# Fitting a helical minibinder to a DUF4263 protein from Cognatishimia

A site that mixes aromatic and charged side chains poses a double problem: a binder must cover the nonpolar surface without taking water from polar groups that it cannot partner. The DUF4263 domain-containing protein from Cognatishimia presents such a site to a 64-residue minibinder.

Target sequence: MSVADDIAPLPLTQIEDAQISAQDTVTWLGFRVFDIAVFTPNGARYDPTEPAAIELKYARRFSKKSLTTATMEEFDRLEGTQTDHPQIARKLQTCFADVGPGDRFLAIGSARDRVSLFRNNRQTCRLTHPNIRARFLDIWLSLDSRFPAVSRRLRGL

Starting binder sequence: MSAADRERRAKLRRVFARLDEQRYLDDDDEPKIAFVAGQHGLTEEEGEIFLERVRAYKRRRAAR

At the outset, binder Phe35 rests against target Trp28, Val33 and Phe62, while binder Arg18 and Asp29 form salt bridges with target Glu73 and Arg60, respectively. All structures, and all verdicts on whether binding rises, falls or holds, are computed rather than measured. Every mutation is in the binder, and each mutant is compared with the working design, the best sequence up to that point.

## Tyr24→Met + Gly38→Ala

Loop residue Tyr24 hydrogen-bonds to target Ser66, and Gly38 in helix 2 grazes target Trp28. The predicted interaction between the target and this mutant is essentially unaffected, and neither mutation is kept. Met24 gives up the hydrogen bond while Ala38 settles against Trp28, so loss and gain may cancel.

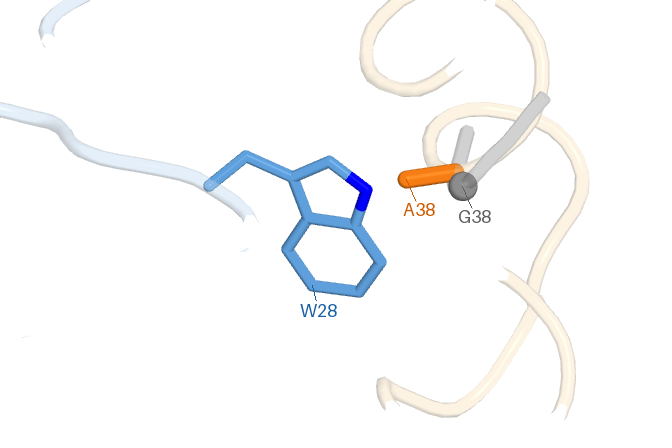
Gly38→Ala beside target Trp28, with the old side chain gray, the new one orange and target residues blue. In every panel, a dashed line is a polar contact in that particular model; some don't hold up in repeat predictions, and the text doesn't count them.

## Arg23→Gly + Gly47→Thr

Loop residue Arg23 has no lasting target contact, and Gly47 in helix 3 only brushes target Trp28 and Leu29. The computed effect on binding is an improvement, and both mutations enter the working design. Thr47 hydrogen-bonds to Trp28 and lies against Leu29. Gly23 stays out of contact, but neighbouring Gln22 gains a hydrogen bond to target Glu73. Better filling and a freer loop are both plausible causes, and they cannot be separated here.

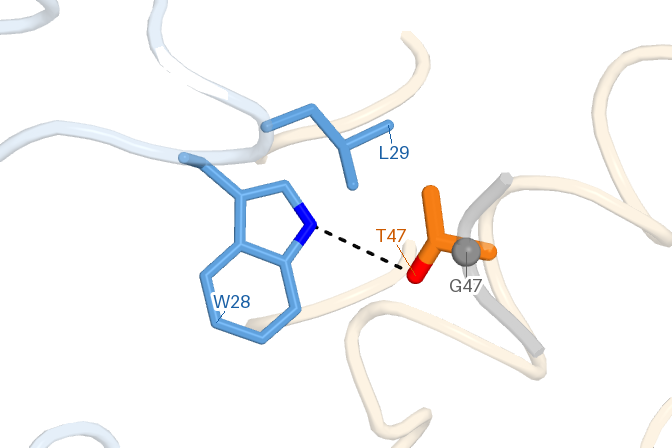
Gly47→Thr with target Trp28 and Leu29.

## Val36→Leu

Val36 in helix 2 just reaches target Phe62. The predicted effect of leucine on binding is negative, so valine stays. Leu36 meets the ring more fully, but the hydrogen bonds from binder Gln22 and Thr47 disappear, and binder Lys32 approaches the like charge of target Arg61. The extra bulk may shift the whole binder.

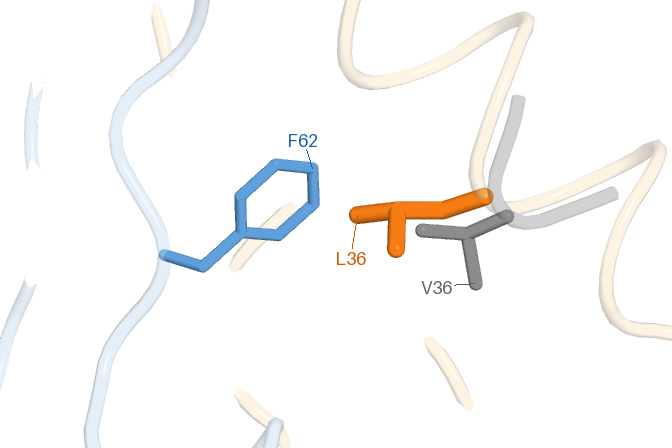
Val36→Leu with target Phe62.

## His40→Leu

His40 in helix 2 lightly touches target Glu73 and Arg146. As far as modelled binding goes, leucine is highly detrimental and is not kept. The mutant cannot be placed reliably on the target. A purely nonpolar side chain probably suits these charged neighbours poorly.

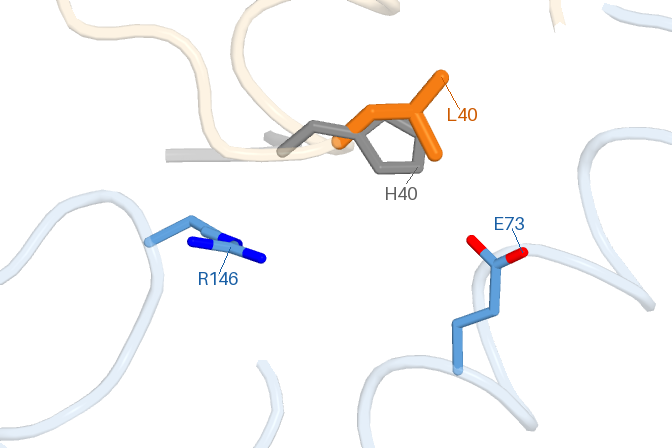
His40→Leu with target Glu73 and Arg146.

## Thr47→Trp

Thr47 hydrogen-bonds to target Trp28 and contacts target Leu29. The predicted interaction suffers badly with tryptophan, and threonine remains. No dependable binding geometry emerges, which suggests that the space beside Trp28 cannot take an indole ring.

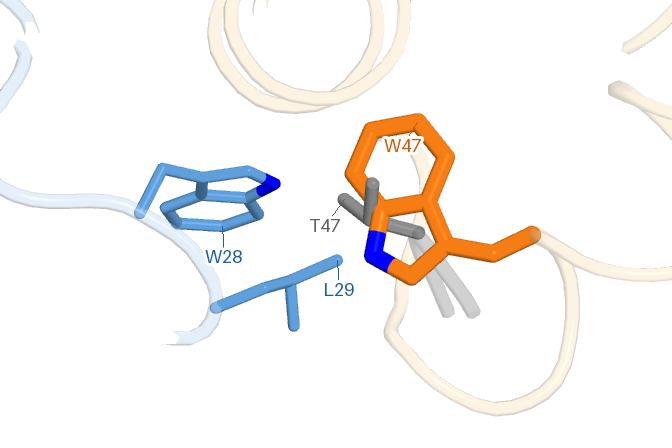
Thr47→Trp with target Trp28 and Leu29.

## Gly38→Ser

Gly38 makes glancing contact with target Trp28. Judged against the working design, the computed effect of serine is a large reduction in binding, so glycine stays. The mutant's placement is uncertain. Because alanine is tolerated in the earlier pair, the likely trouble is a hydroxyl group confined without a partner.

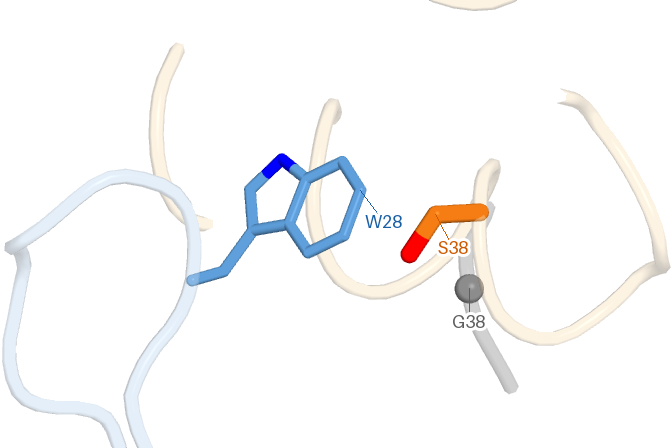
Gly38→Ser with target Trp28.

## Lys32→Ala

Lys32 in helix 2 lies along target Arg61 and Phe62 and hydrogen-bonds to the Arg61 backbone. The predicted effect of alanine on binding is strongly positive, and this mutant becomes the working design.

Ala32 still touches Phe62. Binder Gln22 and Tyr24 lose their hydrogen bonds to target Glu73 and Ser66 but both settle against target Thr69, and Tyr24 bonds to the backbone of target Ala70. Binder Asp29 loses its salt bridge to target Arg60. Removing a long, positive side chain from beside two arginines may allow a better seating that outweighs these losses.

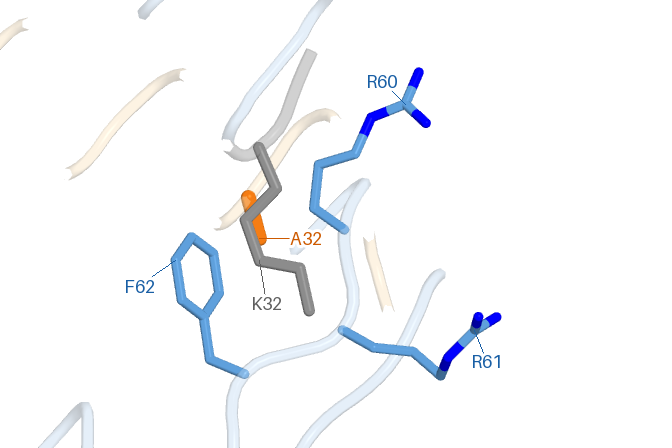
Lys32→Ala with target Arg60, Arg61 and Phe62.

## Asp28→Glu

Loop residue Asp28 forms a salt bridge with target Arg61. For predicted binding, glutamate is very detrimental, and aspartate is retained. Glu28 holds no steady contact with the target. The charge is unchanged, so the extra methylene probably carries the carboxylate out of position.

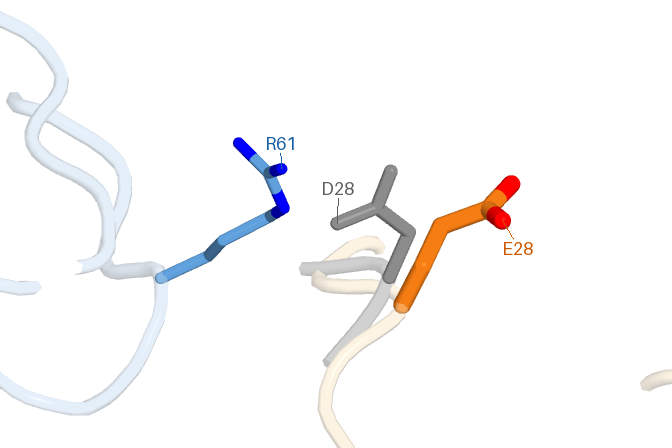
Asp28→Glu with target Arg61.

## Tyr24→Arg

Tyr24 now spans target Ser66, Thr69, Ala70 and Glu73, hydrogen-bonding to Glu73 and the Ala70 backbone. The modelled interaction suffers greatly with arginine, which is not adopted. Arg24 bonds to Ser66, touches Thr69 and forms a salt bridge with Glu73. However, binder Arg18 loses its own bridge to Glu73, and binder Asp27 loses hydrogen bonds to target Ser63 and Ser66. The new charge seems to displace an existing partner while sacrificing the ring's broad contact.

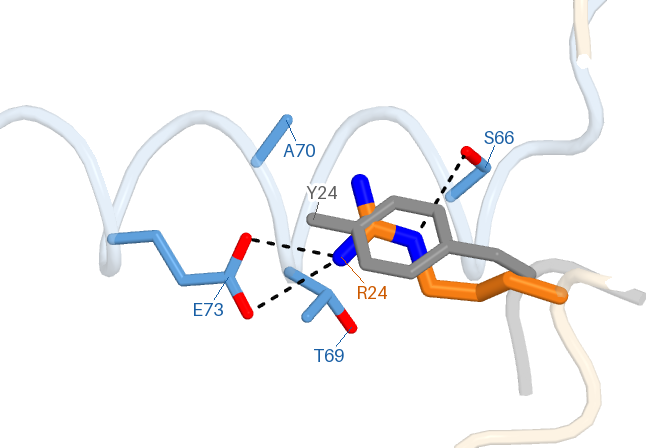
Tyr24→Arg with target Ser66, Thr69, Ala70 and Glu73.

## Asp29→Trp

Loop residue Asp29 nestles against target Arg60 and Arg61 and hydrogen-bonds to the Arg61 backbone. The expected effect on binding is a steep reduction, leaving the working design unchanged. No convincing complex is found. A bulky, neutral ring presumably cannot replace a compact acceptor at this positive patch.

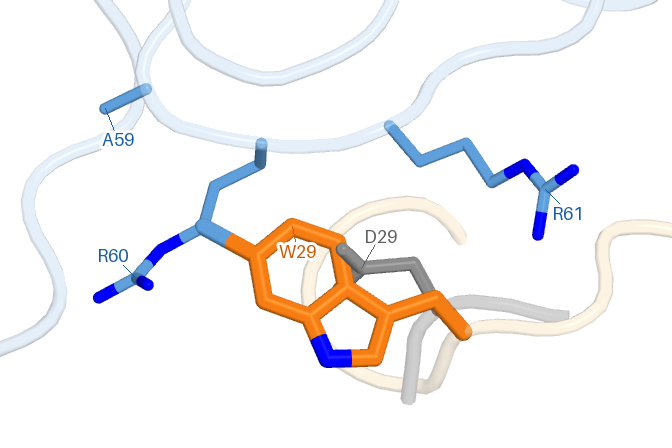
Asp29→Trp with target Ala59, Arg60 and Arg61.

## Ala32→Met + Phe35→Trp

In helix 2, Ala32 touches target Phe62, and Phe35 sits among target Val26, Trp28, Val33 and Phe62. The computed effect on binding is strongly negative, and neither mutation is kept. The binder has no well-defined position. Two enlargements may overfill the patch, although either alone could be responsible.

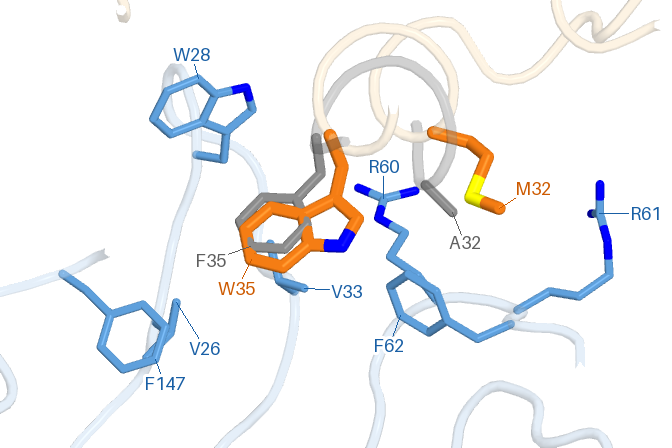
Ala32→Met + Phe35→Trp with target Val26, Trp28, Val33, Arg60, Arg61, Phe62 and Phe147.

## Tyr24→Leu + Gly38→Asp

Tyr24 covers the target helix from Ser66 to Glu73, and Gly38 skims target Trp28. In terms of predicted binding, the pair is severely detrimental and is dropped. No trustworthy arrangement results. Leucine cannot make the tyrosine's side-chain hydrogen bonds, and aspartate would put a charge where serine already fares poorly, so both may contribute.

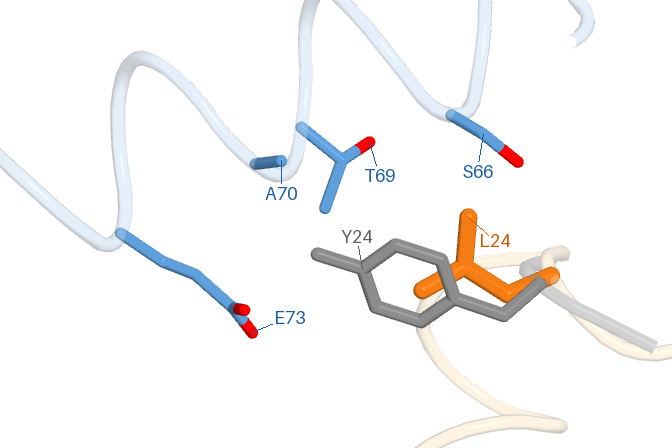
Tyr24→Leu, with the mutant laid onto the earlier design's pose, beside target Ser66, Thr69, Ala70 and Glu73.

## Val36→Leu + Glu44→Ile

Val36 is in marginal contact with target Phe62, and Glu44 in helix 3 leans on target Leu29. The computed interaction suffers heavily, and the working design stands. Leu36 packs against Phe62 and Ile44 against Leu29, so the contacts do not explain the result. Leu36 is unfavorable by itself in an earlier background, but the share due to Ile44 is unknown.

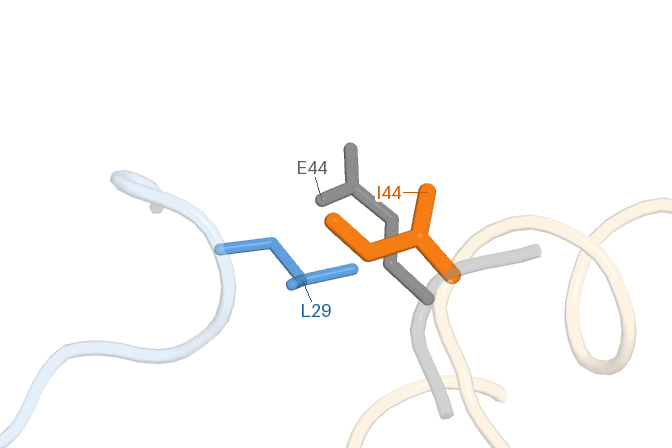
Glu44→Ile with target Leu29.

## Arg18→Leu + Phe35→Lys

Arg18 in helix 1 pairs with target Glu73, and Phe35 occupies the target's nonpolar patch. The predicted effect is a large reduction in binding, and both original residues stay. The model settles on no reliable complex. Losing a salt bridge and placing a charge among hydrophobic groups could each be costly.

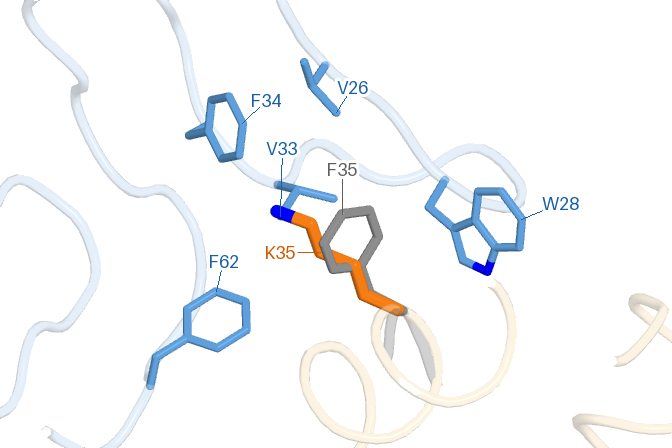
Phe35→Lys, with the mutant laid onto the earlier design's pose, beside target Val26, Trp28, Val33, Phe34 and Phe62.

## Gln22→Leu

Gln22 in helix 1 rests against target Thr69. The modelled effect of leucine on binding is positive, and it joins the working design. Leu22 touches the same residue, so the contacts alone give no reason. With the glutamine no longer hydrogen-bonded to the target, a nonpolar side chain may better suit the threonine's methyl group.

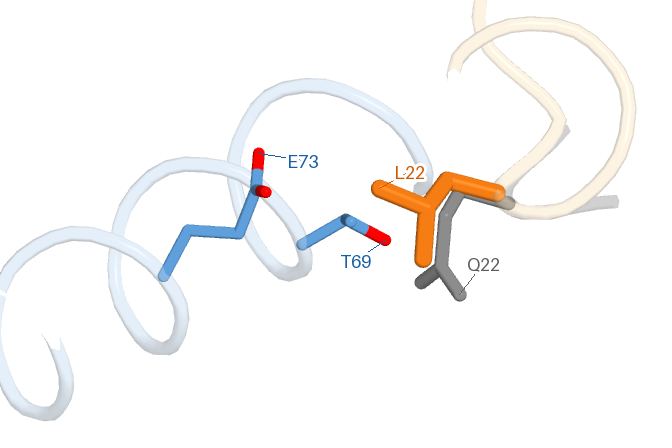
Gln22→Leu with target Thr69 and Glu73.

## Ala3→Glu

Ala3, early in helix 1, has no persistent target contact. As far as predicted binding goes, glutamate is about neutral, and alanine stays. Glu3 likewise finds no partner, as is reasonable so far from the interface.

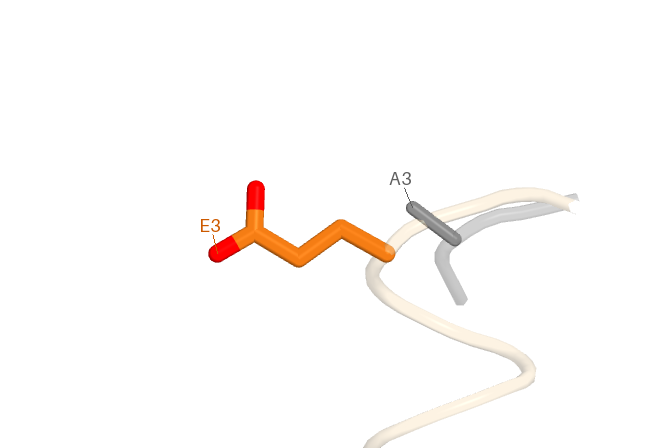
Ala3→Glu, with no target residue near enough to draw.

## The resulting design

The best design carries Gln22→Leu + Arg23→Gly + Lys32→Ala + Gly47→Thr. It is predicted to bind far better than the starting sequence, and its interface is modelled with confidence.

Final binder sequence: MSAADRERRAKLRRVFARLDELGYLDDDDEPAIAFVAGQHGLTEEETEIFLERVRAYKRRRAAR

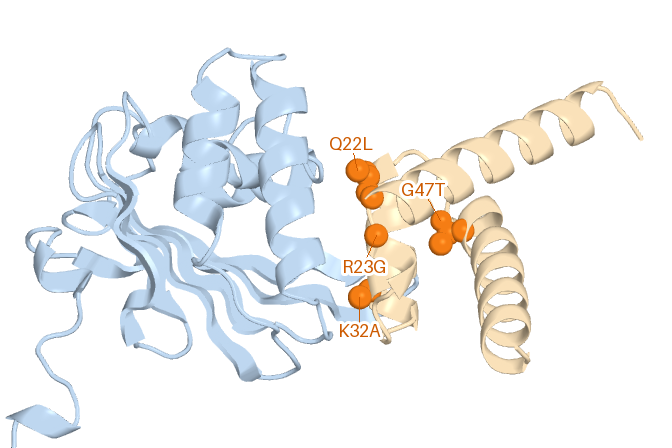
The final complex, with the target pale blue, the binder pale orange and the side chains that differ from the start as orange spheres.

## What this target asks of a binder

The predictions favor phenylalanine at binder position 35, against target Val26, Trp28, Val33 and Phe62, with compact residues around it: alanine at 32, valine at 36, glycine or perhaps alanine at 38, and threonine at 47, whose benefit is seen only together with glycine at 23.

Along the target helix, they favor leucine at 22 against Thr69 and tyrosine at 24 for both packing and hydrogen bonds. Target Glu73 also takes a salt bridge from binder Arg18 and, in the final model, a hydrogen bond from binder His40. The target stretch from Arg60 to Ser66 is matched by short aspartates at binder positions 27, 28 and 29.

The predictions disfavor lysine at 32, arginine at 24, leucine at 36 or 40, polar groups at 38, a longer acid at 28 and tryptophan at 29 or 47. At this site, a new local contact appears useful only if the rest of the binder remains well seated.